Designing a minibinder against the ribosome-associated translation inhibitor RaiA from Sinomicrobium

Target sequence: MKTDVHFVKLNTSKRIEDLTVKKIDTLTKKFDWVIKADVFFKQDPSSDGKGKICEIHLSVPGPEIFASSDKTSFEASLAETLDSIRKQLNKRKQQLNPR

Starting binder: NNEEEDEDELRRAARYFERMVEYYENELIEVLREIARSGDGASGEDFIRRIRKIIDSFFDDLYRFYEFFIRRRYALV

All structures and outcomes here come from computer predictions, not measurements, and real binding may differ.

If we make p.Arg12Ile/p.Tyr23Trp/p.Asn26Tyr in the starting binder, do we lose affinity?

Result: Yes, predicted affinity falls sharply. In the starting design, binder Arg12 hydrogen-bonds to the backbone of target Val34, Tyr23 rests against target Gly62, Pro63, Arg92, Gln95 and Leu96, and Asn26 meets target Pro98. Isoleucine cannot form that bond, and the larger rings may crowd the site, but the variant cannot be reliably placed on the target. The starting design remains the incumbent, the best so far.

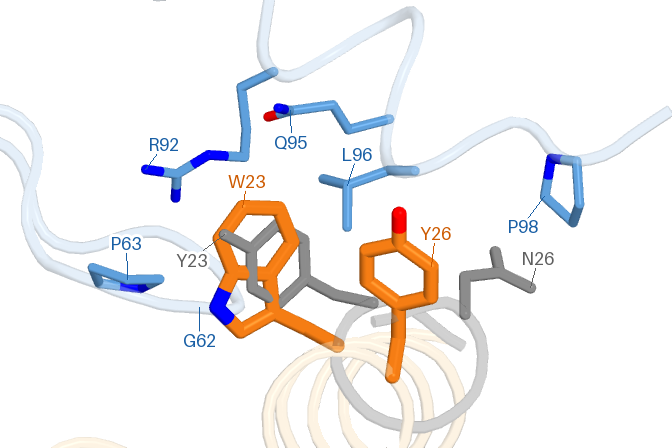
Close-up of p.Tyr23Trp/p.Asn26Tyr near target Pro63, Arg92 and Pro98, with old side chains gray, new ones orange and target residues blue. The close-ups each come from a single predicted structure, whose polar contacts are dashed; the discussion ignores those that don't recur across predictions.

Is the p.Tyr16Asn/p.Tyr23Arg/p.Phe68Trp variant expected to keep, gain or lose binding?

Result: It is likely to lose a great deal, and its position is uncertain. Binder Tyr16 covered target Ile35, Val60 and Pro61, and binder Phe68 also met that isoleucine. Replacing both tyrosines with polar, nonaromatic side chains plausibly costs hydrophobic contact, though no single change can be blamed.

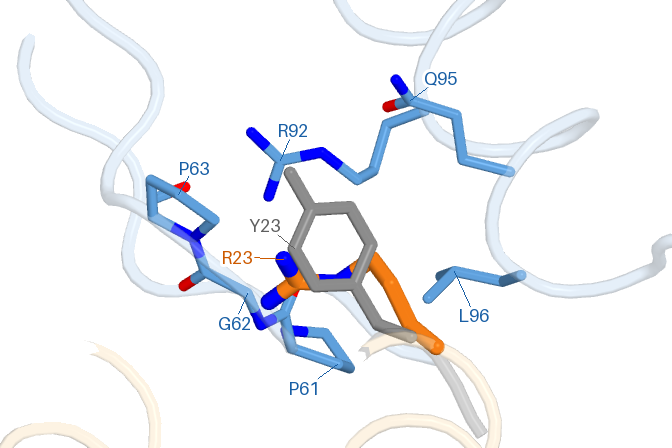
The p.Tyr23Arg change, laid onto the earlier design's pose, near target Gly62, Pro63 and Arg92.

Is p.Tyr16Ile/p.Arg19Tyr/p.Phe68Tyr an improvement over the incumbent?

Result: No, it is predicted to be on par and is not kept. Binder Ile16 meets target Trp33 and Ile35 but gives up Val60 and Pro61. Binder Tyr19 cannot keep the arginine's salt bridge to target Asp32, but binder Arg15 forms one instead. Binder Tyr68 gains a hydrogen bond to the backbone of target Lys2, while binder Arg64 loses its bond to target Gly62. Gains and losses seem to cancel.

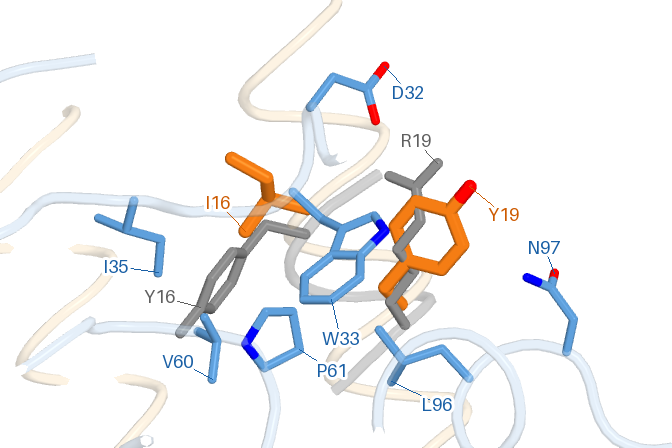
The p.Arg19Tyr/p.Tyr16Ile changes beside target Asp32, Trp33, Ile35 and Pro61.

True or false: p.Tyr24Thr/p.Arg64Met strengthens binding to the target.

Result: False; predicted binding gets weaker, with no dependable placement. Both original residues engage Gly62 in a target loop, Tyr24 by lying against it and Arg64 by hydrogen-bonding to its backbone. Threonine is much shorter and methionine lacks a side-chain donor, so the hold on this loop probably suffers.

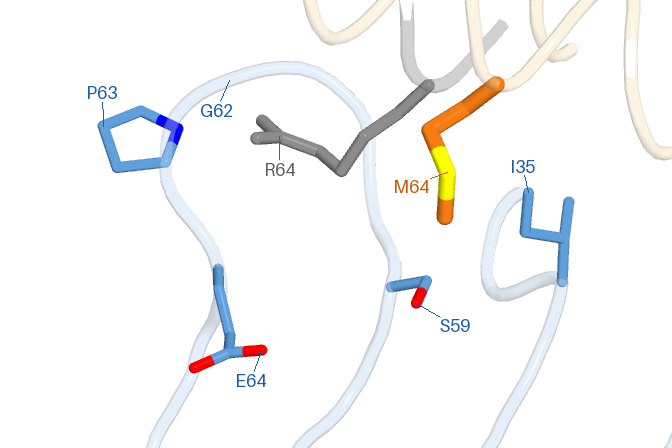
The p.Arg64Met change near target Ser59, Gly62 and Glu64.

If we make p.Tyr16Phe/p.Glu22Ile/p.Ile48Leu, do we lose affinity?

Result: No, the model says we gain it, and this variant becomes the incumbent. Binder Phe16 loses the tyrosine's hydrogen bond to the backbone of target Val60 but still covers Ile35, Val60 and Pro61, suggesting that the ring matters more than the hydroxyl. Where binder Glu22 only grazed target Leu96, isoleucine sits against Leu96, Asn97 and Pro98, a plausible hydrophobic gain. Binder Asn26 adds backbone bonds to target Gln95 and Asn97, and binder Leu48 stays outside the interface.

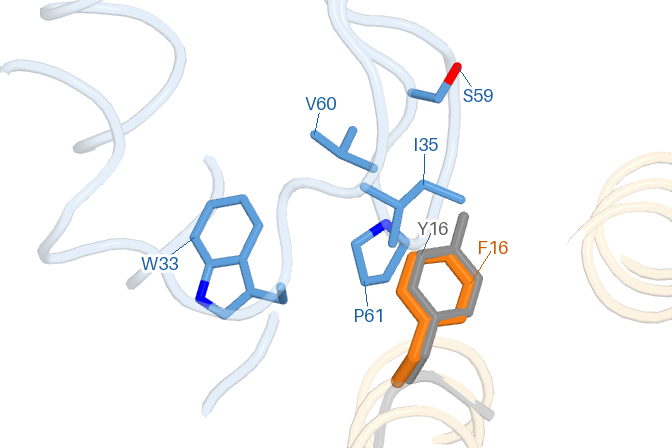
The p.Tyr16Phe change beside target Ile35, Val60 and Pro61.

Should we expect p.Asn1Ser/p.Met20Ser/p.Arg71Glu to keep, gain or lose binding?

Result: It is likely to gain binding, and all three changes carry forward. Binder positions 1 and 71 make no lasting contact, and position 20 only brushes target Pro61, before and after. The effect seems indirect: binder Glu9 and Arg12 gain hydrogen bonds to the backbone of target Met1 and Phe31, respectively. Meanwhile, binder Arg19 loses its salt bridge, and Ile22 and Asn26 give up some contact.

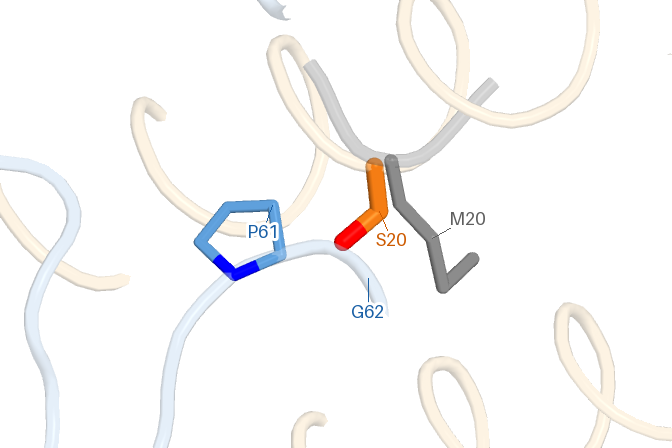
The p.Met20Ser change near target Pro61 and Gly62.

Does p.Phe16Met/p.Arg19Gln improve on the incumbent?

Result: No, it is a large predicted step backward. Binder Met16 reaches the same target residues as the ring did, plus Trp33, but a flexible chain may fill the space less well. Binder Gln19 loses the arginine's hydrogen bond to the backbone of target Leu96. Binder Glu9 also lets go of target Met1, and Ile22 of target Pro98.

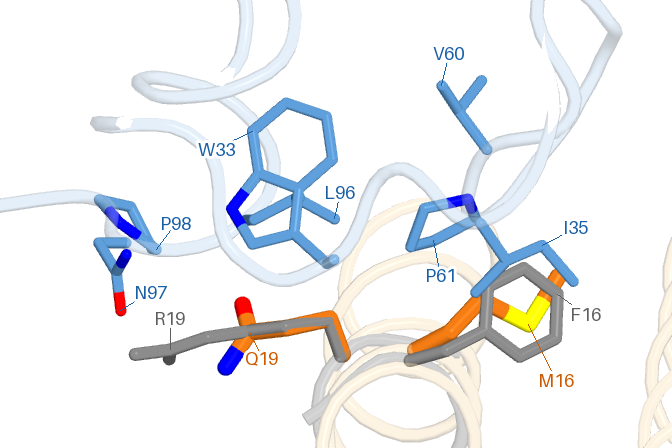
The p.Phe16Met/p.Arg19Gln changes among target Trp33, Ile35, Pro61 and Leu96.

True or false: p.Glu9Met/p.Arg19Tyr/p.Phe68Leu strengthens binding.

Result: False; predicted binding is essentially unchanged, so the incumbent stays. Binder Met9 trades a hydrogen bond for nonpolar contact with target Met1. Binder Tyr19 still lies against target Trp33, Pro61 and Leu96, without the backbone bond, and binder Leu68 meets target Ile35 and Lys36. These positions appear tolerant.

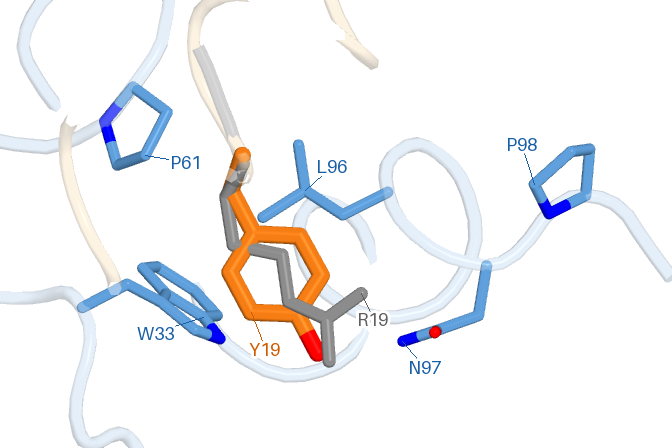
The p.Arg19Tyr change beside target Trp33, Pro61 and Leu96.

If we make p.Glu9Asp/p.Arg19Gly, do we lose affinity?

Result: No, predicted affinity rises, and this is the new incumbent. The shorter binder Asp9 keeps the hydrogen bond to the backbone of target Met1. Binder Gly19 gives up the arginine's contacts and only skims target Pro61 and Leu96. The contacts do not explain the gain, but they suggest that position 19 needs no long side chain.

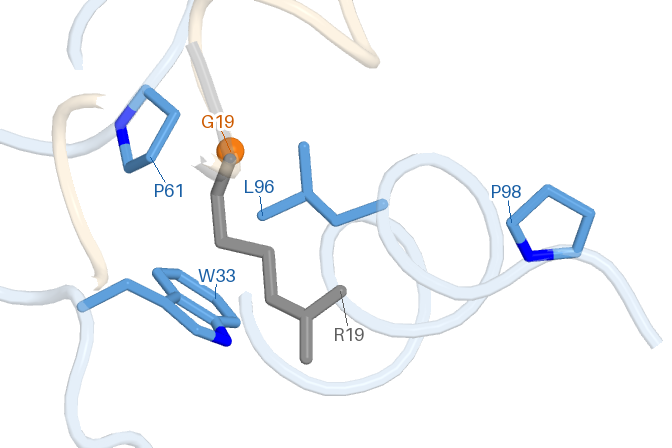
The p.Arg19Gly change near target Trp33, Pro61 and Leu96.

What is expected of p.Ile35Met/p.Ala42Met: binding kept, gained or lost?

Result: Binding is likely to be kept, and the incumbent stands. Neither binder position, one in the first helix and one in the following loop, engages the target before or after.

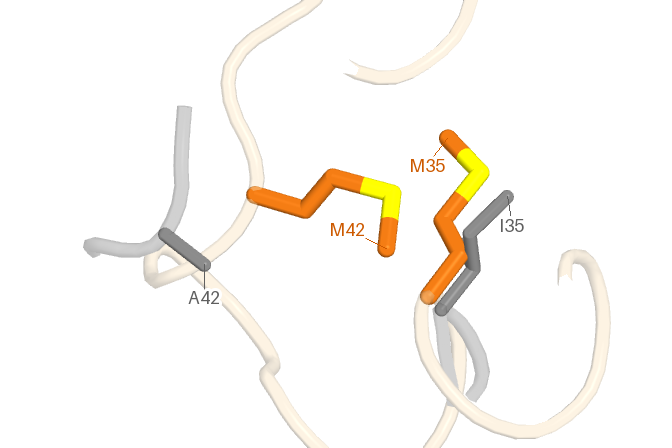
The p.Ile35Met/p.Ala42Met changes, with no target residue close enough to draw.

Is p.Arg12Ile/p.Arg15Gln an improvement over the incumbent?

Result: No, it is a predicted step backward. Binder Arg12 was hydrogen-bonding to the backbone of target Thr28, Phe31 and Val34, whereas isoleucine makes only glancing contact nearby. Binder Gln15 still meets target Asp32 and Trp33 but cannot keep the salt bridge to Asp32. A new bond from binder Arg64 to target Val60 apparently does not compensate.

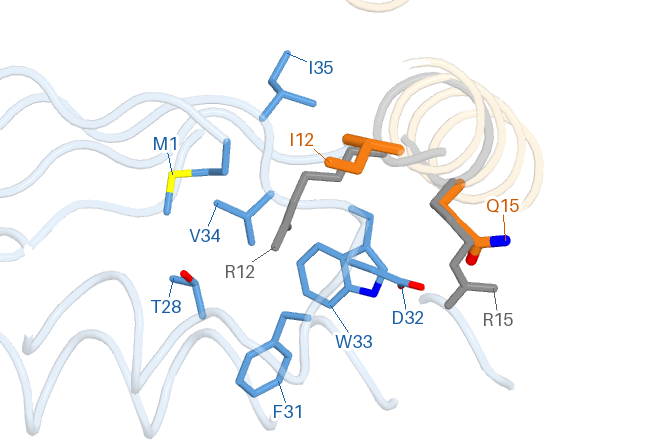
The p.Arg12Ile/p.Arg15Gln changes near target Thr28, Phe31, Asp32 and Val34.

True or false: p.Glu18Arg/p.Leu32Ile/p.Arg37Ser strengthens binding.

Result: False; modelled binding is about the same, and the changes are dropped. All three lie in the binder's first helix without lasting target contact, which probably explains why even a charge reversal matters little.

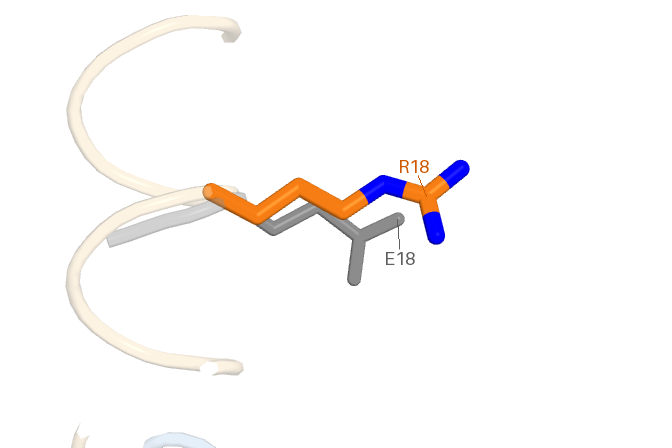
The p.Glu18Arg change, with no target residue within drawing range.

If we make p.Arg12Glu/p.Arg15Leu/p.Phe69Ser, do we lose affinity?

Result: No, predicted affinity holds, though the incumbent is not displaced. Binder Glu12 loses the arginine's backbone bonds but forms one to target Met1. Binder Leu15 stays against target Asp32 and Trp33, and binder Arg11 takes over the salt bridge to Asp32. Binder Ser69 loses the phenylalanine's contact with target Ile35. The replacement polar contacts may be why losing both arginines is tolerated here, unlike in p.Arg12Ile/p.Arg15Gln.

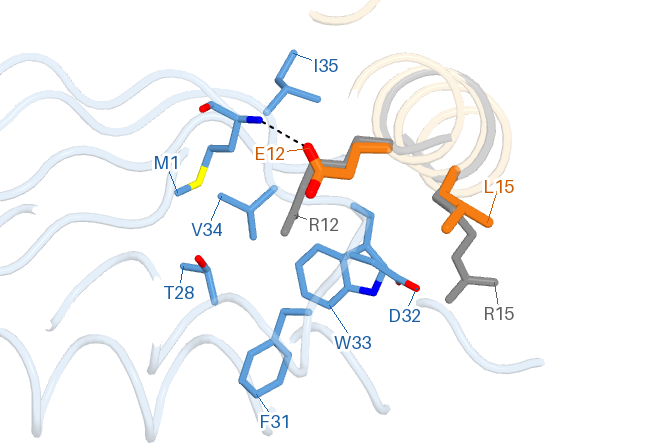
The p.Arg12Glu/p.Arg15Leu changes near target Met1, Asp32 and Trp33.

Is p.Glu18Arg/p.Leu76Gly expected to keep, gain or lose binding?

Result: It is likely to keep it, leaving the incumbent in place. Binder position 18 again makes no lasting target contact, and neither does position 76 in the tail.

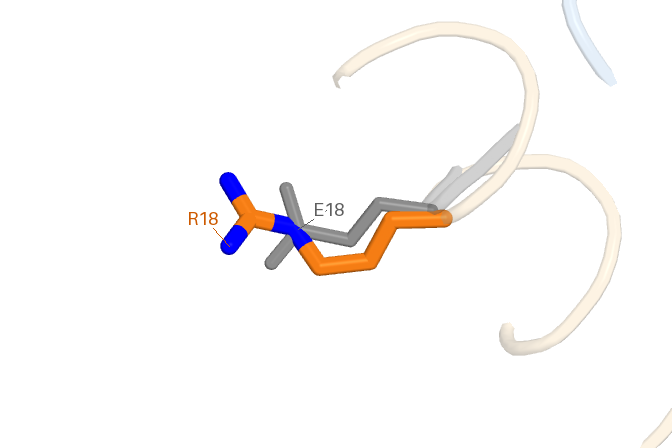
The p.Glu18Arg change, with no target residue near enough to show.

Does p.Tyr24Asp/p.Asp61Thr improve on the incumbent?

Result: No, predicted binding is far weaker, and the model cannot settle on a placement. Binder Tyr24 lay against target Gly62, and binder Asp61 hydrogen-bonded to that glycine's backbone. Glycine leaves the backbone exposed to a flat ring, which a small, charged aspartate probably cannot replace. Both variants lacking Tyr24 fare poorly, although each also alters another partner of Gly62.

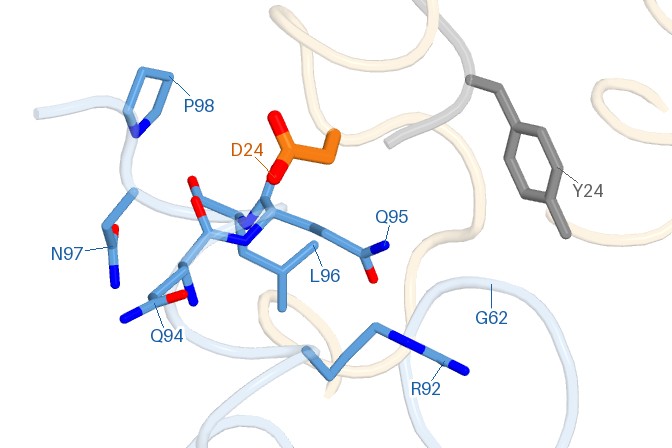
The p.Tyr24Asp change, laid onto the earlier design's pose, near target Gly62, Arg92 and Leu96.

True or false: p.Phe16Leu/p.Phe68Ile/p.Arg72Gln strengthens binding.

Result: False; predicted binding gets much weaker. Binder Leu16 gains target Trp33 but loses Val60, binder Ile68 still meets target Ile35, and binder Gln72 drops a faint contact with target Lys2. Binder Arg12 loses contacts with target Met1, Phe31 and Asp32, while binder Arg64 and Phe65 find new ones. Removing both rings from around target Ile35 may unsettle the fit.

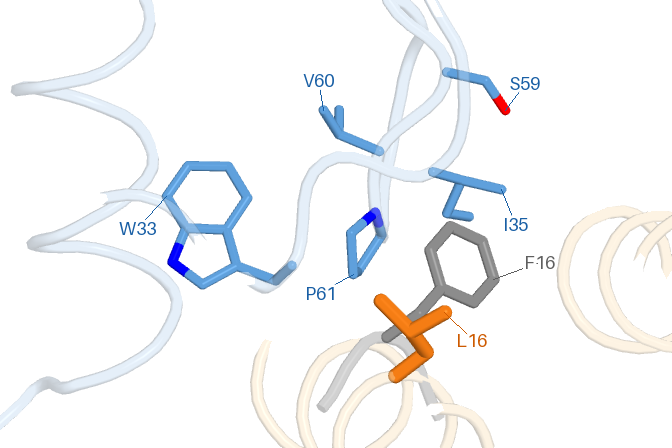
The p.Phe16Leu change beside target Trp33, Ile35, Val60 and Pro61.

If we make p.Arg73Phe/p.Ala75Pro, do we lose affinity?

Result: No, we are predicted to gain it, and the variant becomes the incumbent. Neither position engages the target, but binder Glu71, introduced earlier, now forms a salt bridge with target Lys2. Removing a nearby positive charge or stiffening the tail with proline might favor that pairing.

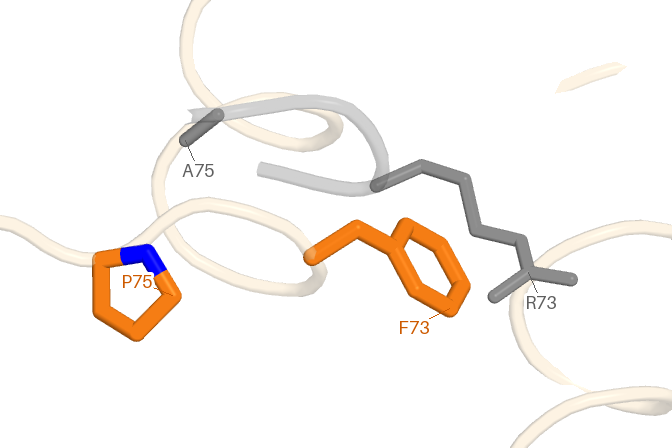
The p.Arg73Phe/p.Ala75Pro changes, with no target residue close enough to draw.

Should p.Glu7Leu/p.Gly39Glu/p.Phe69Leu keep, gain or lose binding?

Result: It is expected to keep it, and is not adopted. None of these binder positions holds the target before or after, including position 69, which no longer has a lasting contact with target Ile35 in the incumbent.

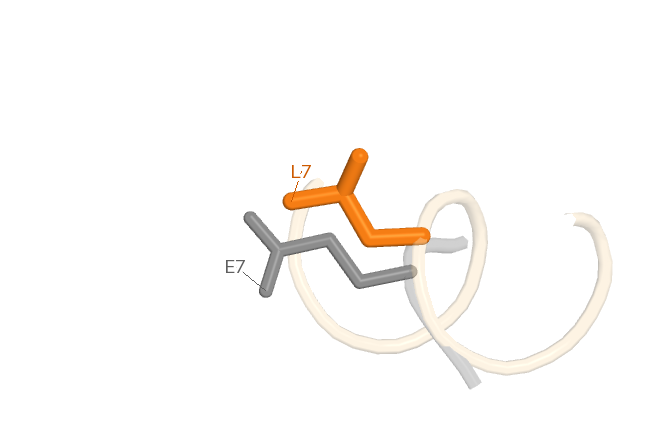
The p.Glu7Leu change, with no target residue within drawing range.

Is p.Ala14Ile/p.Phe47Tyr an improvement over the incumbent?

Result: No, it is predicted to be on par, so the incumbent stays. The added bulk at binder position 14 and the hydroxyl at 47, one in each helix, create no target contact.

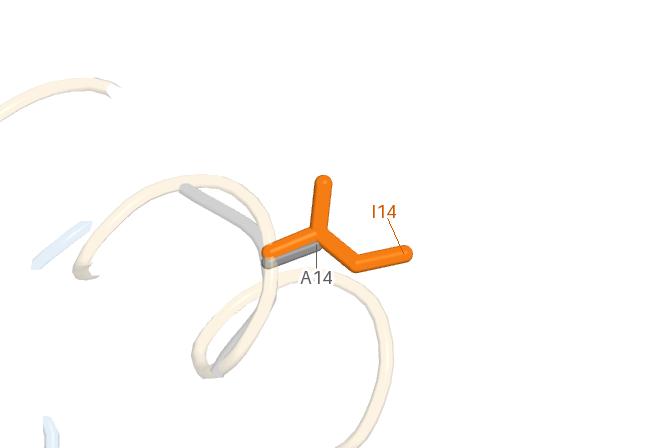
The p.Ala14Ile change, with no target residue near enough to show.

The best design overall carries p.Asn1Ser/p.Glu9Asp/p.Tyr16Phe/p.Arg19Gly/p.Met20Ser/p.Glu22Ile/p.Ile48Leu/p.Arg71Glu/p.Arg73Phe/p.Ala75Pro. It is predicted to bind far better than the starting design, and its interface is modelled with confidence.

Final binder: SNEEEDEDDLRRAARFFEGSVIYYENELIEVLREIARSGDGASGEDFLRRIRKIIDSFFDDLYRFYEFFIERFYPLV

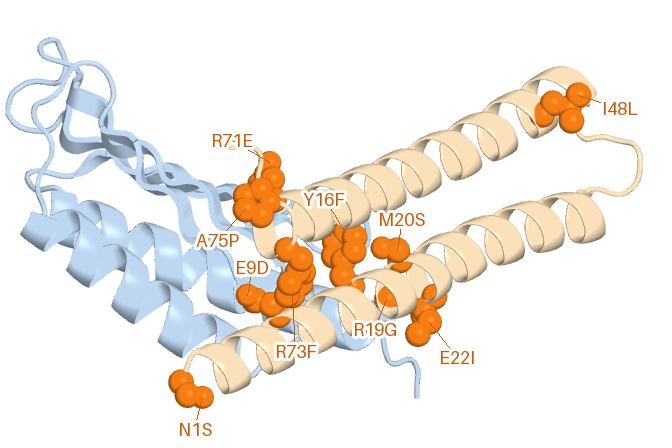
The whole final complex, with the target pale blue, the binder pale orange and side chains that differ from the start as orange spheres.

What does this target want from a binder? The predictions favor a hydrophobic center, with binder Phe16 over target Ile35, Val60 and Pro61, supported by a nonpolar residue such as phenylalanine at binder position 68. Beside it, they favor binder Tyr23, Tyr24 and Asp61 around target Gly62, and binder Ile22 against target Leu96. Polar partners complete the interface: binder Arg12 for the backbone of target Thr28, Phe31 and Val34, an arginine such as binder Arg15 for target Asp32, binder Asp9 for the backbone of target Met1, and binder Glu71 for target Lys2. Glycine suffices at binder position 19.

The predictions argue against replacing binder Tyr23 or Tyr24, removing bonds to target Gly62, or dropping both Arg12 and Arg15 without substitute polar contacts. At binder position 16, asparagine, methionine and leucine all appear in much weaker predicted binders, while isoleucine appears in one that only holds level. Changes away from the interface are mostly neutral, though some accompany gains. Because every variant combines changes, these preferences are inferences about individual positions.